User: What is the target, and where does the binder sit?

Advisor: It is a mycobacterial Imm61 family immunity protein, or possibly one domain of it. The site combines an acidic helix, a neighboring loop, arginine-bearing strand residues and a second helix.

User: Here is the target: MTAAPTFSADLLQWARRAGYALTPSDSSGAAILWSDPGGETRYYTRQGDDGWLMLTRASRGGGEQFTLRASSMDVLERYLFGVFGDVIRDDEGLPILRSPWAESDVAVGYNLSPISEDGFMTLSTADSTALAVAQGKTTGLLELVPLSQYLRLNISELKDSFLSEDGAPLMSGDSYTRTSNQ

And the starting nanobody, numbered sequentially along its chain: QVQLQESGGGLVQAGGSLRLSCAASEHTSSIRSVGWFRQAPGKEREFVAAISLKSGFTYYADSVKGRFTISRDNAKRTQYLQMSSLKPEDTAVYYCAADLFLPWSPNPDDYSYWGQGTQVTVSS

The two are predicted to dock like this:
Amino acid sequence: MTAAPTFSADLLQWARRAGYALTPSDSSGAAILWSDPGGETRYYTRQGDDGWLMLTRASRGGGEQFTLRASSMDVLERYLFGVFGDVIRDDEGLPILRSPWAESDVAVGYNLSPISEDGFMTLSTADSTALAVAQGKTTGLLELVPLSQYLRLNISELKDSFLSEDGAPLMSGDSYTRTSNQ
Amino acid sequence: QVQLQESGGGLVQAGGSLRLSCAASEHTSSIRSVGWFRQAPGKEREFVAAISLKSGFTYYADSVKGRFTISRDNAKRTQYLQMSSLKPEDTAVYYCAADLFLPWSPNPDDYSYWGQGTQVTVSS
């Protein structure tokens, strides 16, 4: 049994800008980011015995649905910066940035596994250190390809990308910015 | 609880047009996005189009770009999928779906509410 994970101040401020409040811990050991008011949409984060984080999502009409496993809070928070970033963009009348998600859009320095027999896809560093797991081939690409691109930016650059009209430095036109080491 | 009702399906000849409607049975002010998905027999449900009800931006699968247009009528709390230049491979059950949080997703698992579906059949 593990304690609820703790989110960074940067992510909590970002989530609040997207209209989400935090319940730091519930009886199941989850930290919950929920849409304020009312909690109609809720993200649950739990840490497993292996140290990995599990993210699920629930809405008023259903129970928790698996979204992502992440090797660390840094990886999980990068994913959530993107999720809330697109909400912030939509609120400001800007198009979302998560559109490119073909396998060829994986960032340099990262790899995607083939989908496993039990239906999971893994994002890893070039040296095969696992970072995140998503379910399903289409869903795996949708979740893991943008995440690979978020991981190459620092948090300030990532936030700037979601606040800028053209999505730079994450985006260059309709594609991710292509760099060999940045 | 949000309930969605599709209408406008039917039989049409290749090259023809159809307009599908998706109406919410309850107050829709909390819905962020509405999407259309389709499923042919023996195939997985696939994304067709979506609209953010907040920003008005629209998103399309590559296979329908230029042929299909999603739009909304705020006064009627209804949104539409205008399908033109229909092909036999567009034959499927079409579902509308809604989500309270995400402005768009091609992933059907991201949508919390679903209609029952409407059949579109395109004959050659």

What holds them together?

Advisor: All structures and affinity changes here are computed, with each variant judged by how a model rates its predicted interface, and none is measured. The binder's CDR1 and CDR2 meet target D90, D91 and the loop through I96. CDR3 stretches across target T41, R57, V87 and L142. Each candidate is compared with the incumbent, the best design so far.

User: What do F57Y and N107F do to the binder?

Advisor: They are expected to reduce affinity. Binder Y57 keeps phenylalanine's packing on target G93, L94 and P95, adding a hydrogen bond to G93's backbone. Binder F107 gains packing on target L142 but gives up the hydrogen bond to T139, a possible cost. Target R57 also switches salt-bridge partners, from binder D99 to D110.

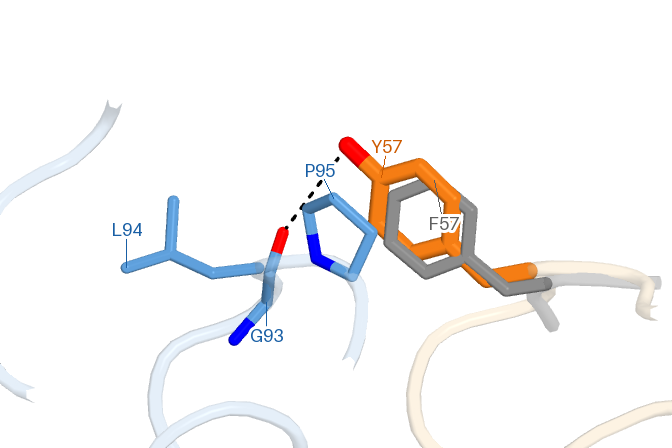
F57Y beside target G93, L94 and P95, with the old side chain gray, the new one orange and the target blue. Here and below, any dashes link polar atoms that lie close in one sampled model; the text goes by what most predictions agree on, which may be fewer bonds.

User: And R32E with Y113R?

Advisor: Expect a large reduction in affinity. Binder R32 forms salt bridges with target D90 and D91, which glutamate would probably repel, while binder Y113 only grazes target R60. The candidate has no reliable placement, so its new contacts are unknown.

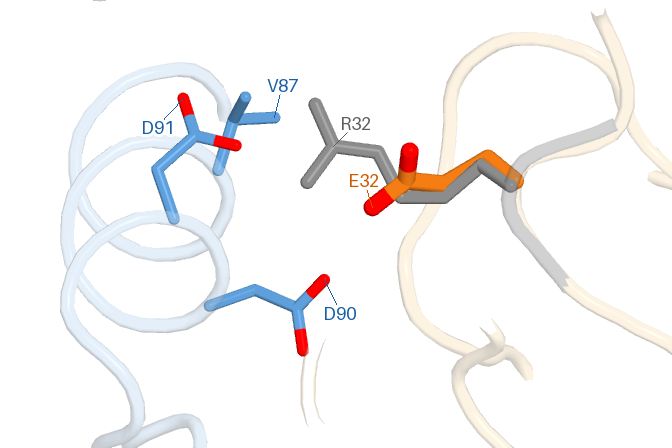
R32E overlaid on the incumbent's pose, near target V87, D90 and D91.

User: How about K54R and N107D?

Advisor: Affinity is expected to fall sharply, and the binding mode becomes uncertain. Binder K54 rests on target D91, and binder N107 hydrogen-bonds to target T139. Arginine keeps the charge but is bulkier, and aspartate might repel the target's nearby E143.

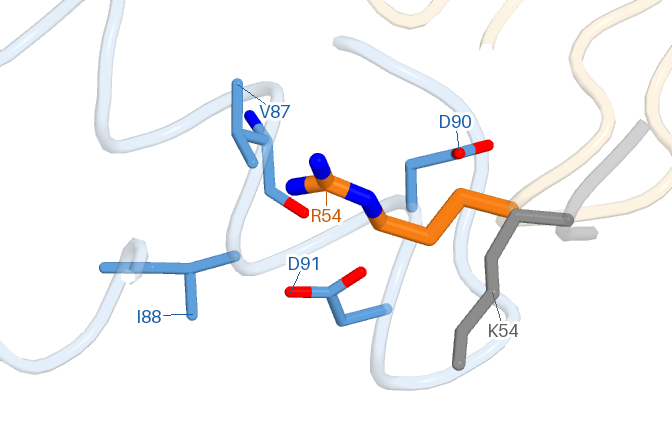
K54R overlaid near target D90 and D91.

User: What about methionines, F57M and P103M?

Advisor: These are expected to reduce affinity greatly, leaving no dependable pose. Binder F57 lies along the target's G93 to P95, and binder P103 nestles against target D86, V87, D90 and I96. Losing proline's compact, rigid ring could disturb CDR3.

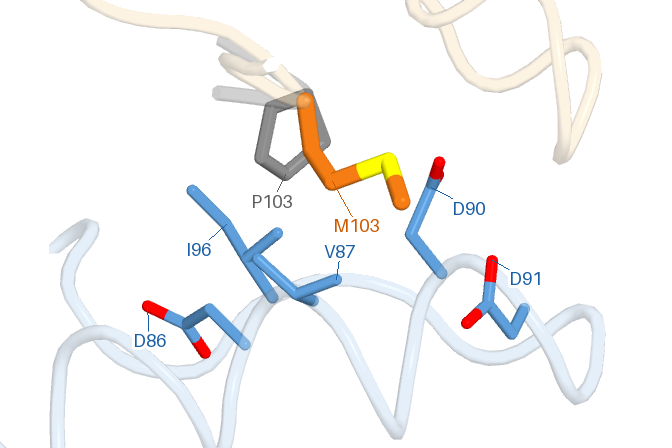
P103M overlaid near target D86, V87, D90 and I96.

User: Suppose the edits are R32N and F101M.

Advisor: A steep drop in affinity is predicted. Asparagine cannot supply binder R32's salt bridges, and methionine lacks the ring that binder F101 lays on target T41. With no convincing complex, either could be responsible.

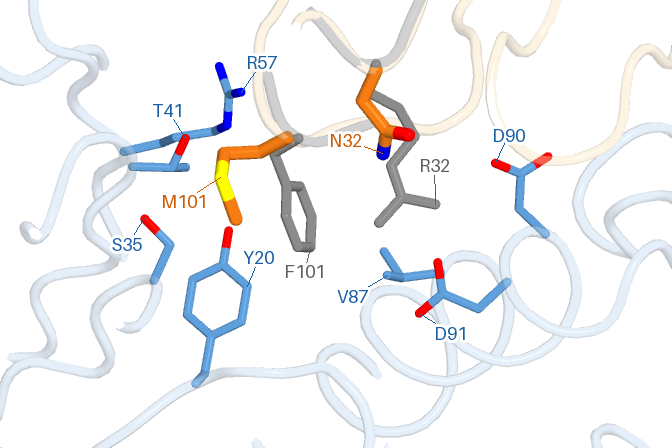
F101M and R32N overlaid near target Y20, T41, D90 and D91.

User: R32L with Y59F?

Advisor: That pair is expected to reduce affinity severely, and its position is unresolved. Phenylalanine could plausibly preserve binder Y59's packing on target I96, so suspicion falls more on putting leucine beside the target's aspartates.

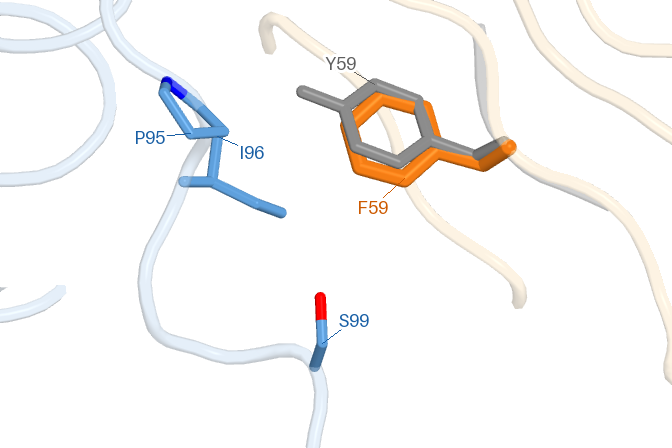
Y59F overlaid near target P95, I96 and S99.

User: What happens with K54H and S55H?

Advisor: Much lower affinity is expected, with no trustworthy pose. Binder K54 touches target D91, and binder S55 hydrogen-bonds to target D90. Histidines are mostly neutral, and their rings may fit poorly here.

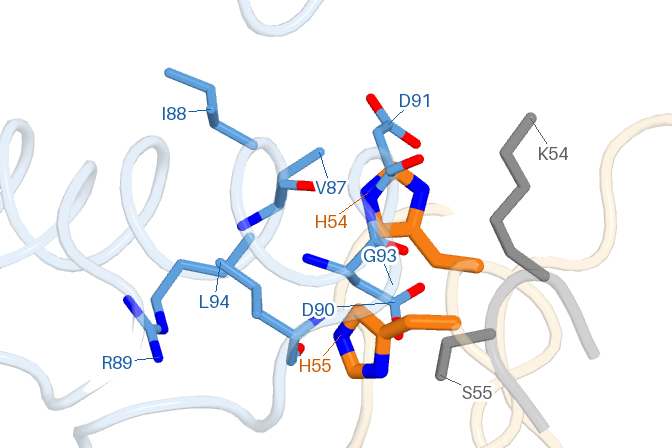
S55H and K54H overlaid near target D90 and D91.

User: And S30D plus S55L?

Advisor: They are expected to reduce affinity heavily, and the model cannot place the candidate securely. Binder S30 only brushes target E40, though aspartate brings a like charge. Leucine removes the hydroxyl that binder S55 offers target D90.

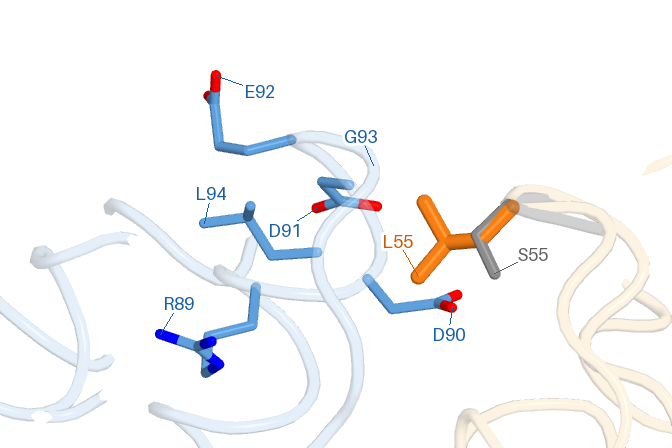
S55L overlaid near target D90, D91 and L94.

User: How do R32Y and F101L fare?

Advisor: Predicted affinity plunges, and no clear arrangement emerges. Tyrosine offers no charge to target D90 and D91, and leucine replaces the flat ring against target T41. Both losses may matter.

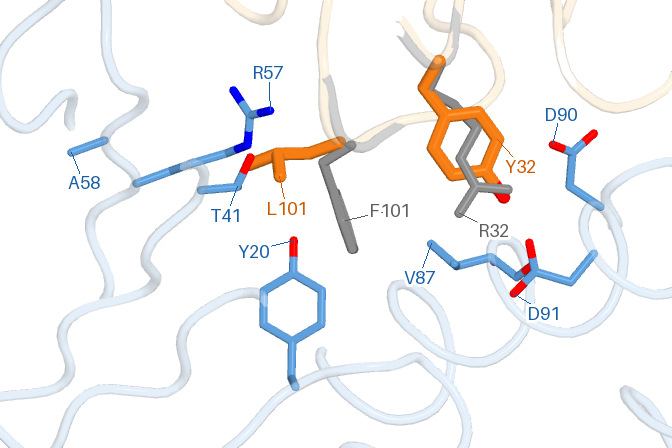
F101L and R32Y overlaid near target Y20, T41, D90 and D91.

User: What about S55D and D110E?

Advisor: The expected result is reduced affinity, in a different pose. Binder E110 forms a salt bridge with target R57, replacing a backbone hydrogen bond. Binder D55 loses serine's bond to target D90 and merely skims I96, R98 and S99. Repulsion from D90 may drive the shift.

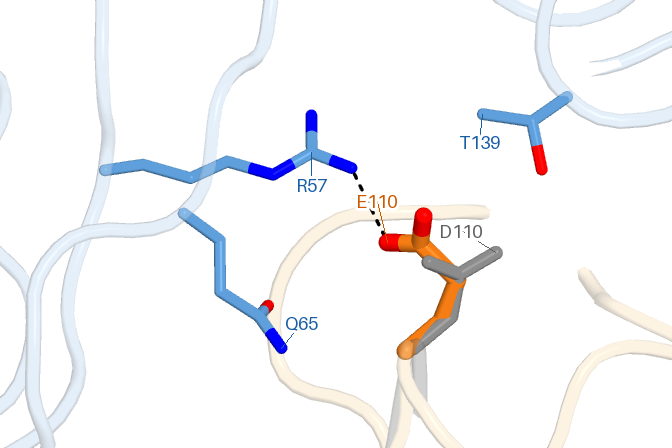
D110E near target R57, Q65 and T139, with the old binder laid onto the new pose.

User: What do F57N and W104G give?

Advisor: They are expected to enhance affinity, and this candidate becomes the incumbent. Binder N57 trades phenylalanine's loop packing for a hydrogen bond to target L94's backbone and contact with I96. Binder G104 gives up tryptophan's packing on target I96 and S99, and binder P103 also leaves I96. Elsewhere, binder E26 gains a salt bridge to target R60, binder R32 bonds to target V87's backbone, and binder Y59 packs on target R98. Shedding bulk may let the loops settle better, though neither edit is tested alone.

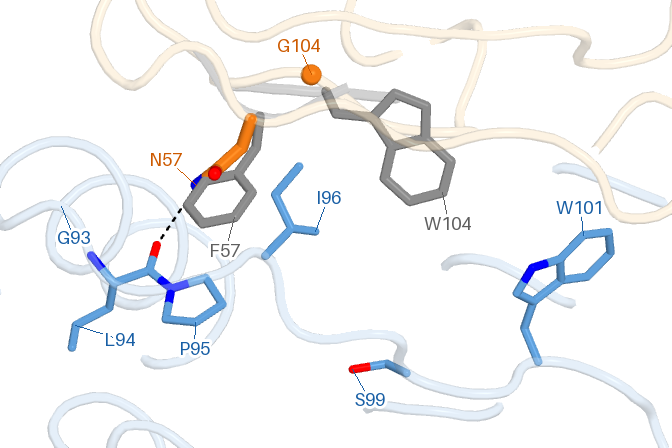
F57N and W104G beside target L94, P95, I96 and S99.

User: From there, N107H and Y113F?

Advisor: A large reduction in affinity is expected. In the incumbent, binder N107 packs on target L142 and hydrogen-bonds to E143, and histidine keeps only the packing. Binder F113 rests on target R60, which tyrosine scarcely reached, while binder D109 loses contact with target T139. The missing hydrogen bond may contribute.

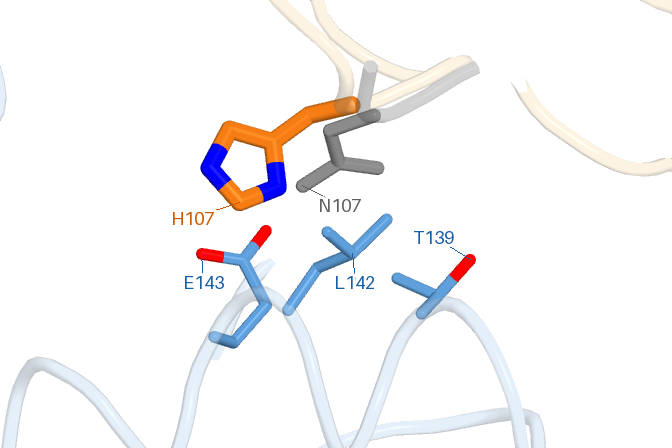
N107H beside target T139, L142 and E143.

User: And K54Y with L102D?

Advisor: These are expected to reduce affinity drastically, leaving the pose in doubt. Binder K54 now forms a salt bridge with target D91, which tyrosine cannot do. Binder L102 packs on target R57, and aspartate, despite its complementary charge, sacrifices that nonpolar surface.

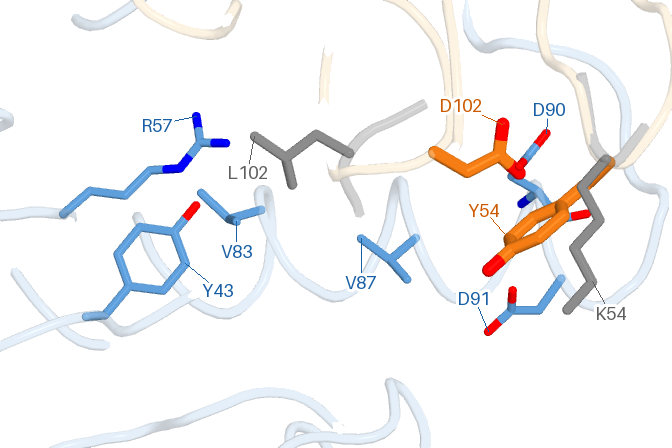
K54Y and L102D overlaid near target Y43, R57, D90 and D91.

User: How about N107S and Y111H?

Advisor: Affinity is predicted to drop substantially, with no credible docking. Serine may be too short to reach target L142 and E143 as binder N107 does. Binder Y111 makes only glancing contact with target R57, so contacts say little about its role.

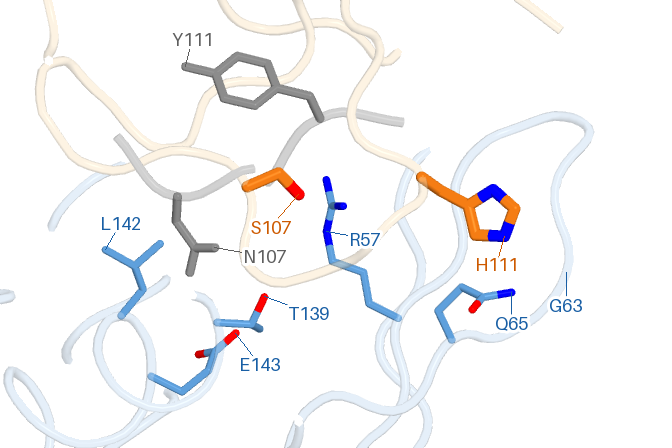
N107S and Y111H near target R57, L142 and E143.

User: What of K54R with N57M?

Advisor: Expect greatly reduced affinity and an uncertain placement. Methionine's side chain cannot reproduce binder N57's hydrogen bond to target L94. Arginine could in principle pair with target D91 as lysine does, yet both candidates carrying K54R fare badly, so shape may matter too.

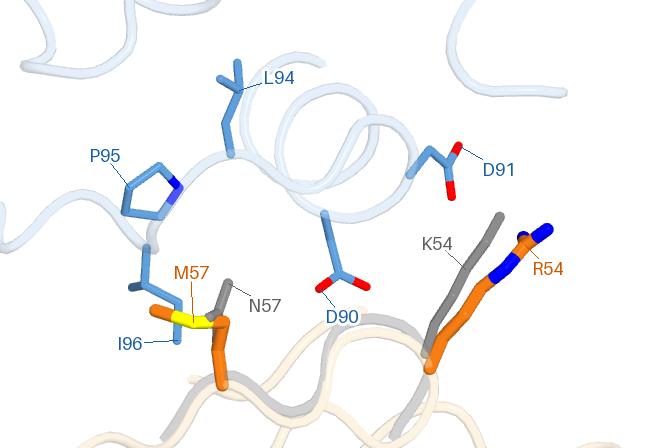
K54R and N57M overlaid near target D91, L94 and I96.

User: R32H and L102D?

Advisor: The pair is expected to reduce affinity markedly, and no firm pose results. Histidine lacks the reach and steady charge that binder R32 brings to target V87, D90 and D91. Aspartate again replaces the leucine against target R57.

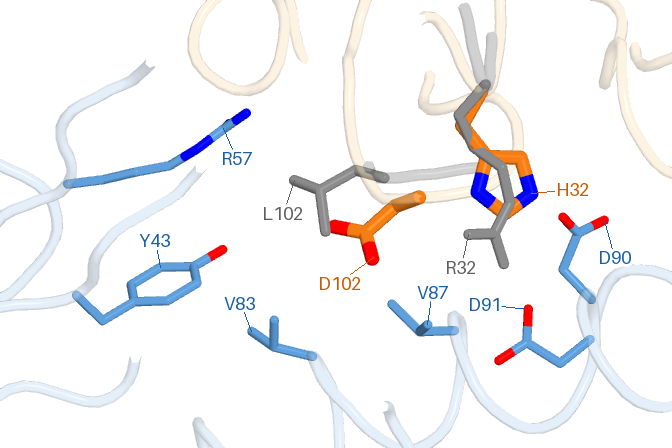
R32H and L102D overlaid near target R57, V87, D90 and D91.

User: What about D109N and S112D?

Advisor: Enhanced affinity is expected, making this the new incumbent. Binder N109 keeps packing on target T139 and sheds a negative charge near E143, though its backbone bond to target R57 goes. Binder D112 turns serine's hydrogen bond with target R57 into a salt bridge and retains the bond to target S59. Binder L100 and P108 gain packing on target T41 and T139 respectively, while binder R32 loses its bond to target V87. Better charge matching is a plausible explanation.

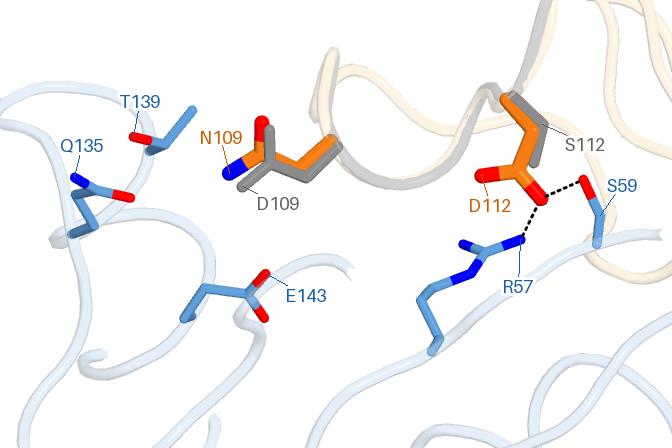
D109N and S112D beside target R57, S59, T139 and E143.

User: And E26Y with Y113H?

Advisor: Affinity is expected to stay about level, so the incumbent stands. Binder Y26 loses glutamate's salt bridge to target R60, while binder H113 hydrogen-bonds to R60 in place of tyrosine's contacts with target S59. Binder R32 swaps its salt bridges for contacts with target Y20 and V87. Gains and losses may offset each other.

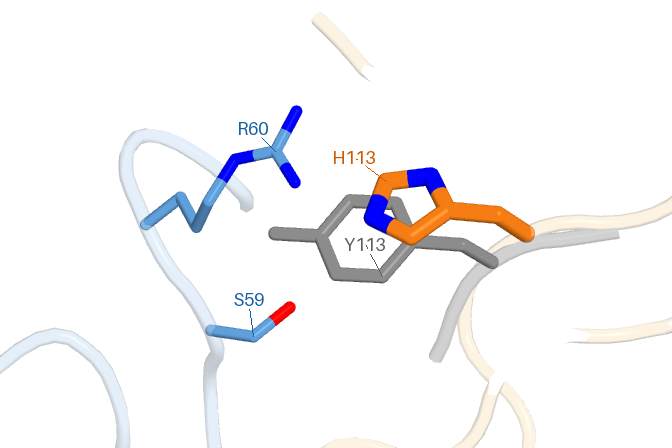
Y113H beside target S59 and R60.

User: Which design is best overall?

Advisor: The one carrying F57N, W104G, D109N and S112D. Its modelled interface is confident, and it is expected to enhance affinity greatly over the start.

Its sequence is: QVQLQESGGGLVQAGGSLRLSCAASEHTSSIRSVGWFRQAPGKEREFVAAISLKSGNTYYADSVKGRFTISRDNAKRTQYLQMSSLKPEDTAVYYCAADLFLPGSPNPNDYDYWGQGTQVTVSS

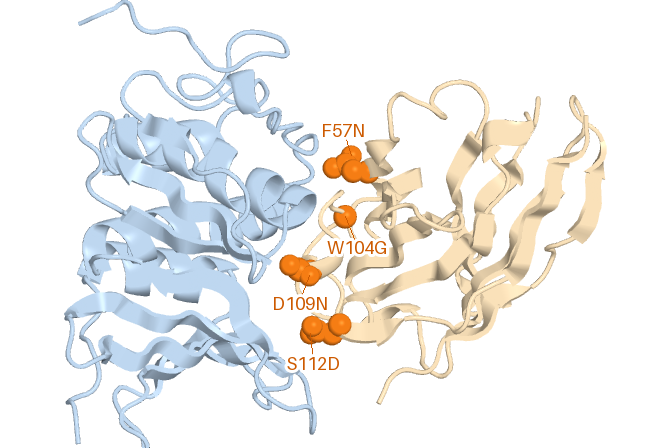
The final complex, with the target pale blue, the binder pale orange and the changed side chains as orange spheres.

User: So what does this target want?

Advisor: The predictions favor matched charges around a nonpolar center. Target D90 and D91 suit the binder's positive R32 and K54, and D90 also takes hydrogen bonds from the small hydroxyls of binder S52 and S55. Target R57 and R60 suit acids at binder 99, 112 and 26.

In the center, binder F101 lays its ring against target Y20, T41, Y43, F84 and V87, and binder P103 fits the acidic helix. Asparagines at binder 57 and 107 supply hydrogen bonds to target L94 and E143. The favored design also has glycine at binder 104 and a neutral residue at 109.

The predictions discourage replacing binder R32, K54 or N107, putting bulk or negative charge at 55, and disturbing 101 to 103. Because every edit comes paired with another, these preferences for single positions remain inferences.